# Shaping an antibody interface against YajC

Our target is YajC from Verrucomicrobiae, a subunit of the bacterial preprotein translocase. The site we are looking at spreads across several strands, the end of a helix and the neighbouring loops, and it mixes charged side chains with small nonpolar patches.

Here is the target: MKTLQLILLVTAITLSAHADTLTPVKDSTQAAMLETQSGKQVELMLKSGQSIGGKVTFVGDNIVHLAALTGKEMYEATVSISDISAVVVRTAK

And here is our starting binder, an antibody Fv: VH: EVKLQESGPSLVKPSQTLSLTCSVTGDSVSYGVWSWIRQFPGNRLEYMGFVARSDFTNYNPSLKSRISITRDTSKNQYYLDLNSVTTEDTAVYYCANLANFYWGQGTTVTVSS VL: DIELTQSPATLSVTPGNSVSISCRASQSVLSFTGVQSLFWYQQKSHESPRLLIKYASFLQSGIPSRFSGSGSGTDFTLSINSVETEDLAVYFCQQDEDDPWTFGGGTKLEIK

Predicted starting complex, target first:
């Protein structure tokens, strides 16, 4: 029991640095991955083949809200999570 | 109208835990990004971290494992716990939602014997 | 960390004159999606910061048009045309391009 707690604590400490924020587990959803990008710029590839870039400001059950859109900094969008085929992020510098 | 209001003790002794509450009205802490920022004497601002949906957190590495930011969605509040404080933690503490540019009024916390 | 260096630290101005405040980032704050992730805040005595400029150059609603922002990448400027006495404050730049989010050290604007 204490050994498991120490392992979990060490894992949490090592993840506090600029860890890769796209670290999926077997039950991950796109909504969960988007939550890890809160406040960050992402590029969303849509099932239509189009993409949209923006800052993740709100993750709901069915939509994600983006602000500061690429080429439209004063614009915002809601994107249906079910229409997202990929979430693209910048890895740590 | 969204309002954020900090509350908690104004004096904390060294080695203790500083615990603050942010009460939010006009928006829900269940969604979005809810931050703590502090301002030291001399005006320097430091981003401390945030809590978001599913209790996802992001902390300034300078605070390492001393910081914990949590929320209580039933009370529409979120919290700062800063462990093992020293006099260098004396600051004005703000709660904020920087994605929507909301700031609380700030609360002064002095760490002193 | 992306360090933001502001200059000057203090600036004295006669009302009606114009001023500029510099913010230099240690690394580019241009996001891979093409957004300048740089903000300007005004803080008056005993108040919380007030947003002036977002994304380097976009004036926040309700802010007087005498305020403007410019720059890209690592070099940014806040300009105040025809300074008024109500502009007495400390001014901060802020970036959210990289973790942790950081602020400049501030520039105190004083009235002569």

Numbering runs sequentially along each chain, and the antibody's residues are marked heavy or light. Everything I say about structure and binding comes from a prediction model, with no laboratory measurement behind it. Each round makes replacements in the parent sequence, meaning the best design so far, and is judged against it.

## The heavy chain loops and their light chain neighbours

We begin with heavy Val33 to Trp and light Phe32 to Tyr. Predicted affinity decreases. The tryptophan reaches beyond target Ser38 to Gly39 and hydrogen bonds to the backbone of Val56. Light Phe32, in CDR-L1, lies across target Val42, Glu43, Val88, Val89 and Arg90; tyrosine adds backbone hydrogen bonds there but gives up the packing against Val88. New hydrogen bonds, then, need not improve a design.

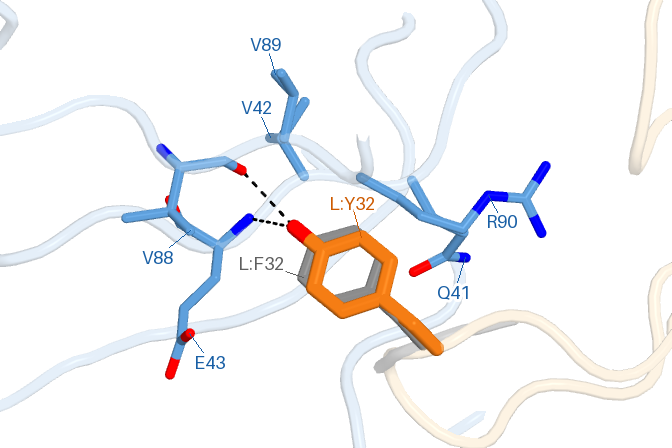
Light Phe32 to Tyr among target Val42, Glu43, Val88 and Arg90, with the old side chain gray, the new one orange and the target blue. The close-ups each come from a single predicted structure, whose polar contacts are dashed; the discussion ignores those that don't recur across predictions.

Round two takes heavy Phe56 to Tyr and heavy Ala99 to Val, and the modelled interaction gets stronger. In CDR-H2, the ring still rests on target Thr36, but now also meets Glu35, and the tyrosine hydrogen bonds to the Thr36 backbone. In CDR-H3, valine extends from target Thr57 to Lys55. Either modest enlargement could be responsible, and both enter the parent sequence.

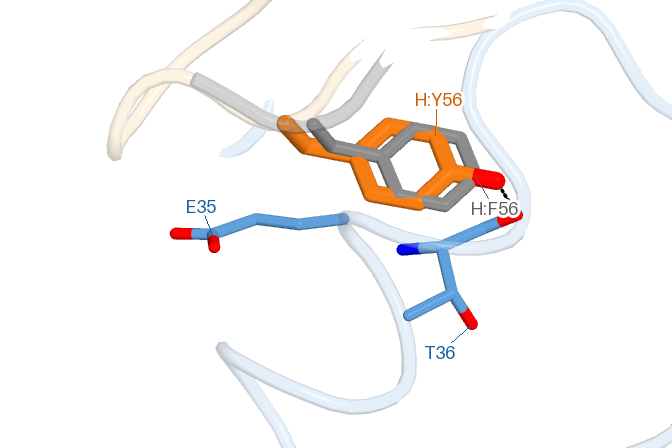
Heavy Phe56 to Tyr beside target Glu35 and Thr36.

Next come heavy Phe50 to Tyr and heavy Arg53 to Gln. The pair is predicted to be harmless, but brings no gain and is not kept. The tyrosine loses the ring's contact with target Ser38. Glutamine gives up arginine's salt bridges to target Glu35 and Asp61, while still touching Glu35 and bonding to the Val59 backbone. Perhaps those bridges matter less than they appear to.

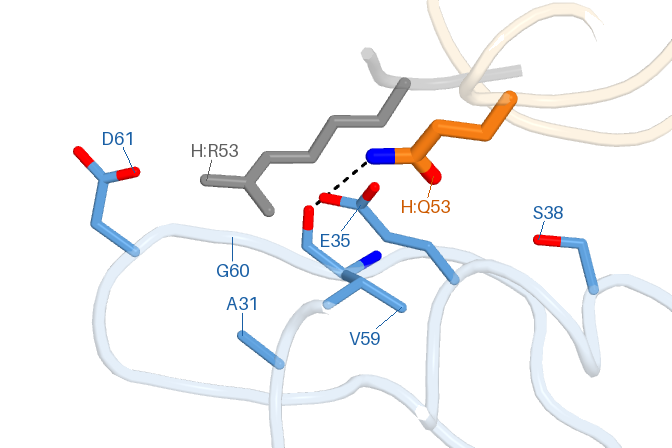
Heavy Arg53 to Gln near target Glu35, Val59 and Asp61.

With heavy Tyr56 to Leu and heavy Val99 to Ala, the antibody is less likely to bind, by the model. Leucine turns toward target Leu15 and Ala17, abandoning Thr36 and its backbone hydrogen bond. Alanine only grazes target Thr57, and light Tyr55 loses its hold on target Lys55. This fits round two, though again we cannot separate the positions.

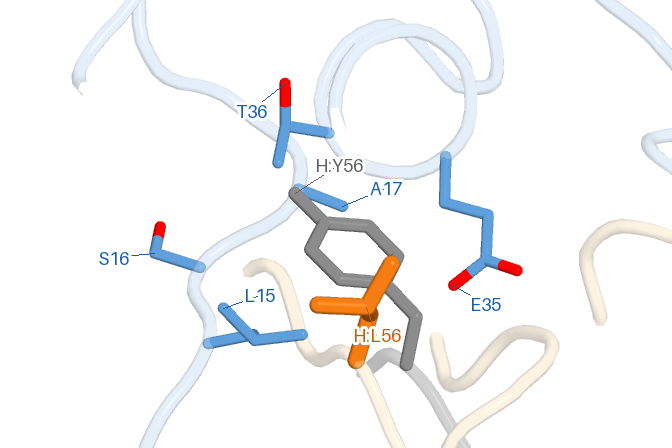
Heavy Tyr56 to Leu with target Leu15, Ala17, Glu35 and Thr36.

Round five pairs heavy Arg53 to Val with light Asp98 to Pro. Predicted affinity decreases sharply. Valine still touches target Glu35, but has neither the salt bridges nor the bond to the Val59 backbone. Proline removes a CDR-L3 salt bridge to target Arg90 and may constrain the loop. The antibody also shifts on the target, so the damage may be more than local.

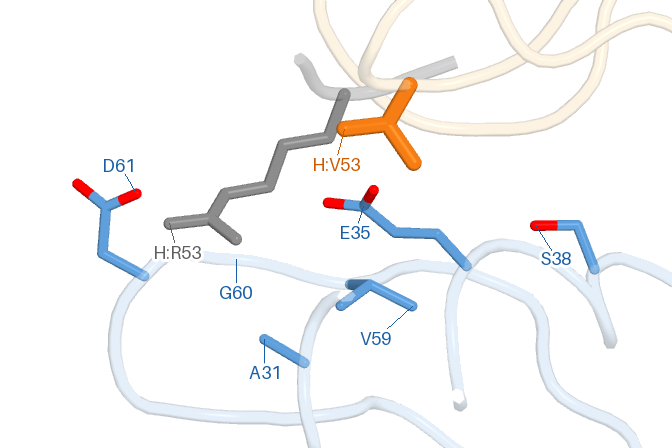
Heavy Arg53 to Val near target Glu35, Val59 and Asp61.

Now take heavy Gly32 to Asn and light Asp96 to Glu: the modelled interaction gets weaker. Heavy position 32 hardly reaches the target either way, and glutamate keeps the salt bridge to target Lys55. Some heavy chain packing on target Ser38 and Glu35 disappears, but the contacts offer no clear cause.

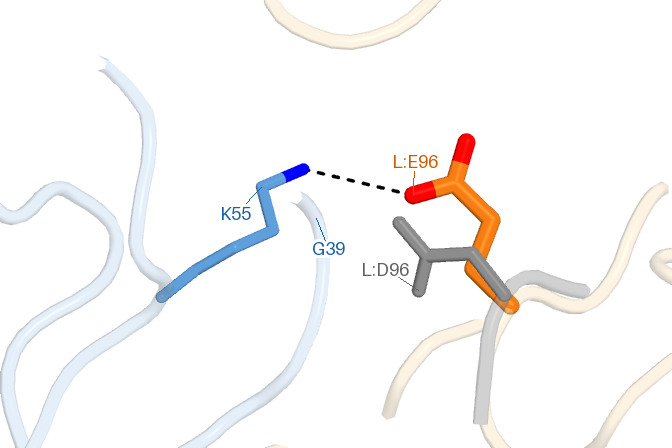
Light Asp96 to Glu beside target Gly39 and Lys55.

## Around CDR-L1 and the target's strands

In round seven, light Thr33 to Leu and light Gly34 to Leu are together predicted to be harmful. The threonine hydrogen bonds to target Gln41 and, through its backbone, to Thr70. Its replacement touches target Val42, Glu43, Gly53 and Thr70 but makes neither bond, while light position 34 stays at the fringe. Greasy contact seems a poor exchange for that polar fit.

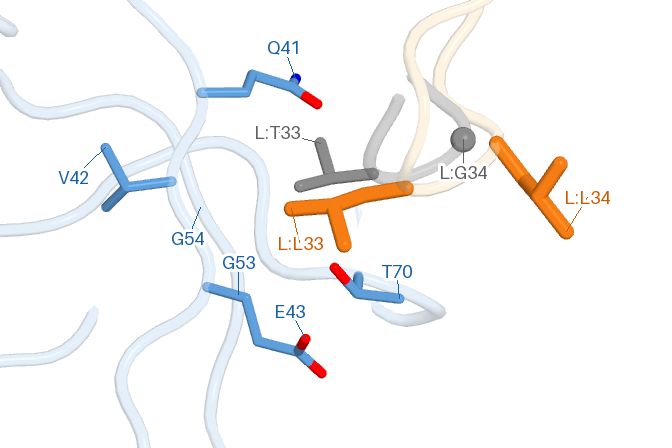
Light Thr33 to Leu and Gly34 to Leu with target Gln41, Glu43 and Thr70.

What about light Ser31 to Ile with light Thr33 to Ile? By the model, binding becomes far less likely. Both small hydroxyl residues sit against target Gln41 in the parent sequence, and isoleucines might crowd it. The model cannot place this variant reliably, so we have no new contacts to check.

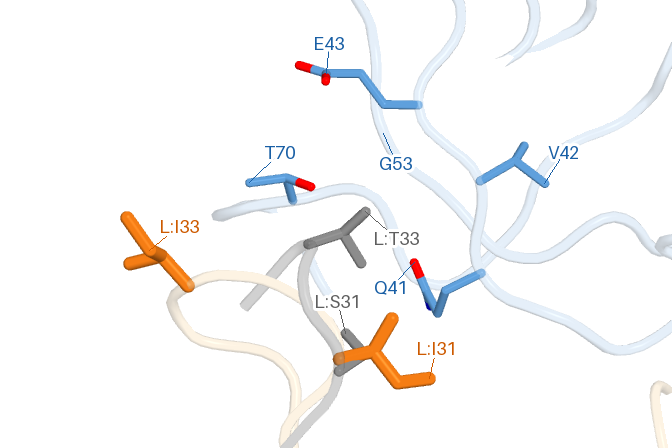
Light Ser31 to Ile and Thr33 to Ile, laid onto the parent's pose near target Gln41 and Thr70.

Round nine makes heavy Tyr56 to Trp and light Thr33 to Ser. The modelled interaction gets much weaker, and no dependable pose emerges. Tryptophan puts a larger ring without a hydroxyl beside target Thr36, and serine removes a methyl group near target Gln41. Both look conservative, and we cannot tell which does the harm.

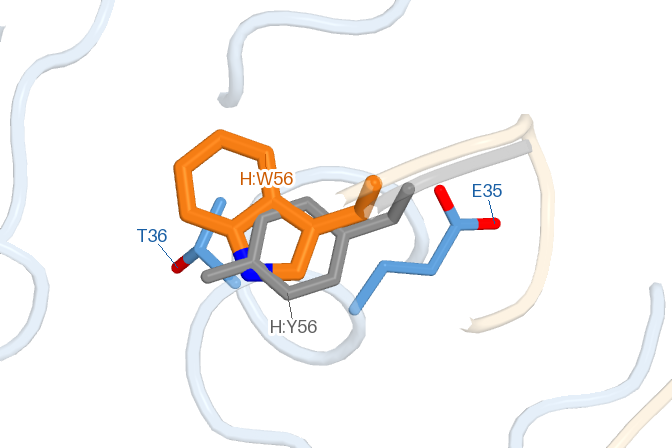
Heavy Tyr56 to Trp with target Glu35 and Thr36.

A lone replacement follows, light Glu97 to Asp in CDR-L3, and predicted affinity is essentially unchanged. The shorter acid keeps the salt bridge to target Arg90, adding a backbone hydrogen bond to it and a bridge to Lys93. These extra contacts yield no clear benefit, so the parent sequence stands.

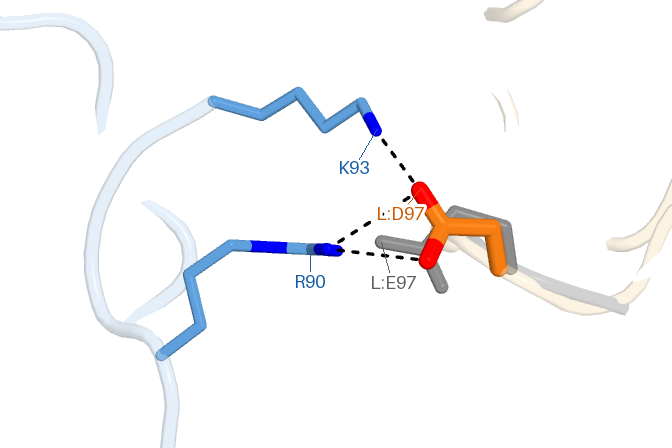
Light Glu97 to Asp beside target Arg90 and Lys93.

Light Ser31 to Asn, combined with light Lys54 to Glu, is predicted to be very harmful. In the parent sequence, the serine meets target Gln41 and the framework lysine leans on target Met74. An acid there might be repelled by nearby target Glu73, but without a trustworthy pose that is conjecture.

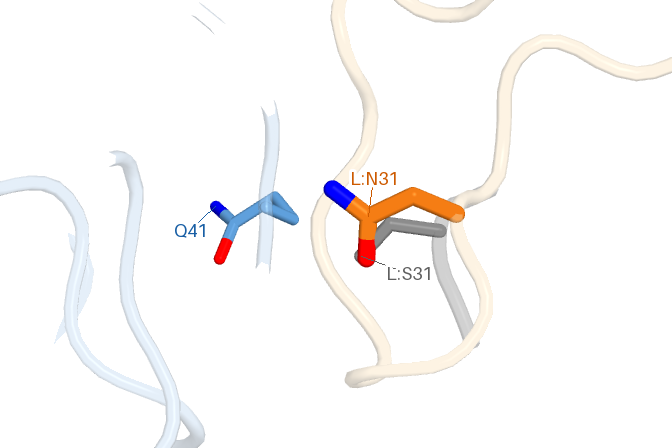
Light Ser31 to Asn next to target Gln41.

Round twelve changes only light Phe32 to Asp. Predicted affinity decreases steeply, and the model finds no convincing placement. A ring that covers target Val42, Val88 and Val89 gives way to a small charge close to Glu43. Lost nonpolar packing and charge repulsion are both plausible causes.

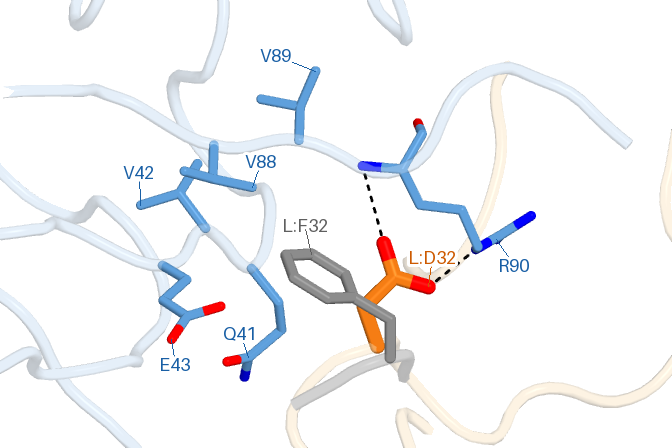
Light Phe32 to Asp among target Val42, Glu43, Val88 and Val89.

With heavy Ser54 to Asn and light Thr33 to Asn, the modelled interaction weakens. The heavy asparagine still hydrogen bonds to target Glu35, and the light one to target Gln41 and Thr70. Next door, however, light Phe32 comes away from target Val88 and Val89, and light Val35 from target Ala68. The cost may lie in unsettling these neighbours.

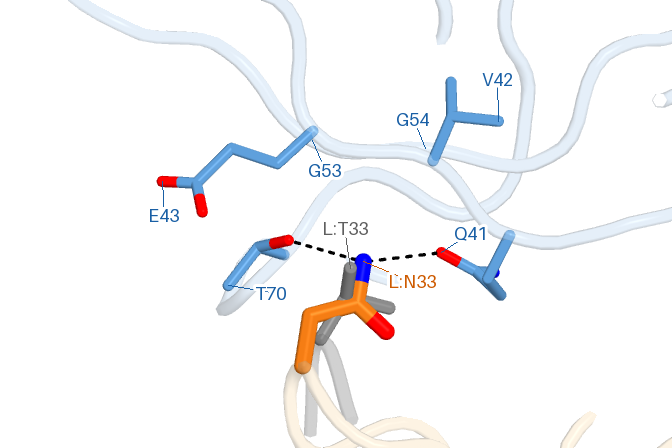
Light Thr33 to Asn with target Gln41 and Thr70.

## Across CDR-L1 and CDR-L3

Round fourteen combines light Val35 to Ile with light Glu97 to Asp, and predicted affinity increases. Isoleucine meets the same target residues as valine, Gln41, Ala68 and Glu73, while the aspartate repeats its contacts from round ten. Since the aspartate alone makes little difference, the gain points to isoleucine, by itself or in partnership, perhaps through a snugger fit. Both are carried forward.

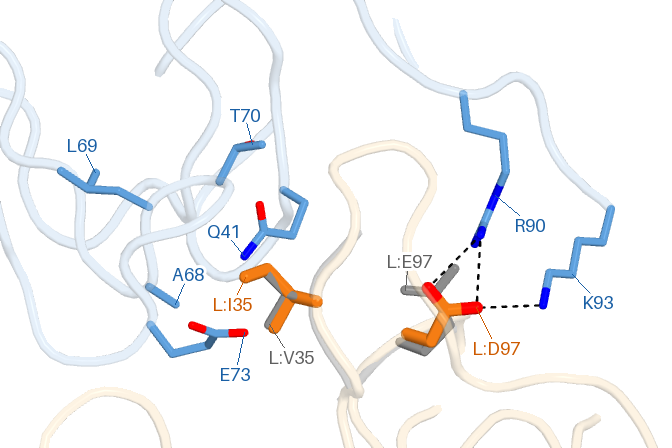
Light Val35 to Ile and Glu97 to Asp with target Gln41, Ala68, Glu73, Arg90 and Lys93.

Then we have a charge reversal, light Asp99 to Arg. The antibody is more likely to bind, by the model. Aspartate pairs with target Lys40; arginine lies along that lysine, forms a salt bridge with target Asp20 and hydrogen bonds to the backbones of Thr36 and Ser38. Elsewhere, heavy Tyr31 gains a bond to target Asp61, and light Asp98 loses its bridge to target Arg90. Arginine's reach and hydrogen bond donors seem to outweigh the losses, and it joins the parent sequence.

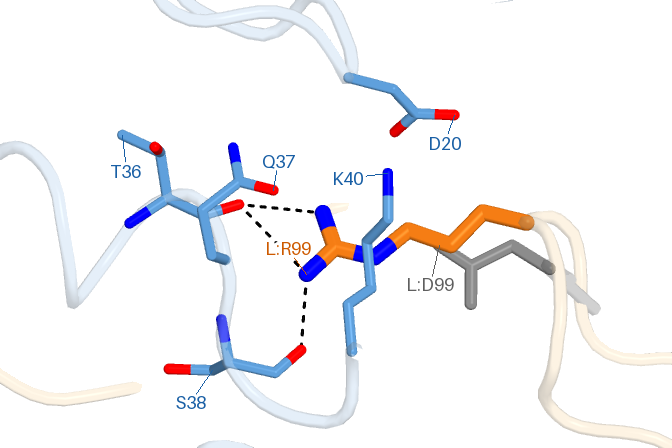
Light Asp99 to Arg among target Asp20, Thr36, Ser38 and Lys40.

In round sixteen, light Gly34 to Asp leaves the modelled interaction about as strong as before. Either residue merely brushes target Glu73, which may be why the added charge matters little. The glycine stays.

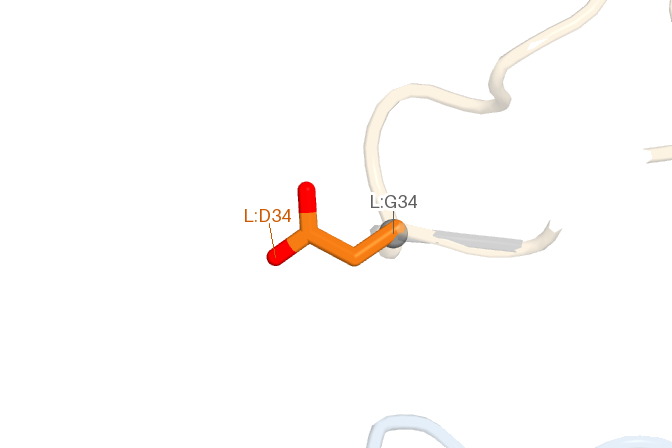
A close view of light Gly34 to Asp.

## What this surface asks of a binder

The best design carries heavy Phe56 to Tyr and Ala99 to Val, with light Val35 to Ile, Glu97 to Asp and Asp99 to Arg. By the model, it is far more likely to bind than the starting antibody, and its interface is predicted with confidence.

Its sequence is: VH: EVKLQESGPSLVKPSQTLSLTCSVTGDSVSYGVWSWIRQFPGNRLEYMGFVARSDYTNYNPSLKSRISITRDTSKNQYYLDLNSVTTEDTAVYYCANLVNFYWGQGTTVTVSS VL: DIELTQSPATLSVTPGNSVSISCRASQSVLSFTGIQSLFWYQQKSHESPRLLIKYASFLQSGIPSRFSGSGSGTDFTLSINSVETEDLAVYFCQQDDDRPWTFGGGTKLEIK

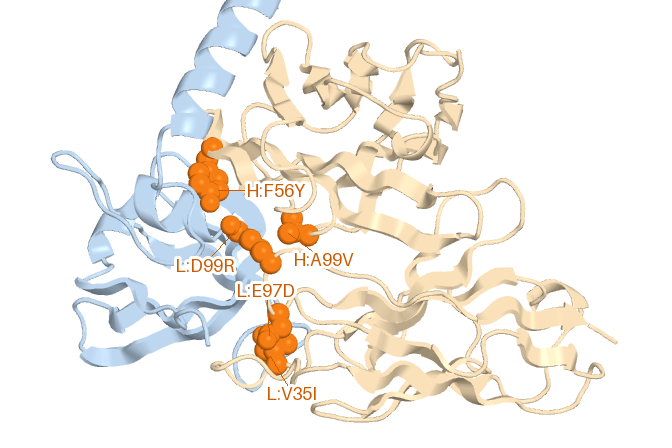
The whole final complex, with the target pale blue, the antibody pale orange and the changed side chains as orange spheres.

So what do the predictions favor? On the light chain, the clearest preferences are phenylalanine at 32, over the target's valines, and arginine at 99, reaching target Asp20 and the backbone at the helix end. They also favor isoleucine at light 35, with acids retained at light 96 and 97 facing target Lys55 and Arg90. Light Ser31 and Thr33 look worth preserving against target Gln41: every variant there fares worse, though always alongside another replacement.

On the heavy chain, the favored pair is tyrosine at 56, bonded to the target's Thr36 backbone, and valine at 99, against target Thr57. Heavy position 53 appears to suit a long polar side chain, charged or not.

The predictions argue against an acid on the valine patch, extra bulk at light 31 and 33, and the combination of valine at heavy 53 with proline at light 98. Broadly, they favor keeping the existing packing intact, since an added hydrogen bond or salt bridge does not by itself promise a stronger modelled interaction.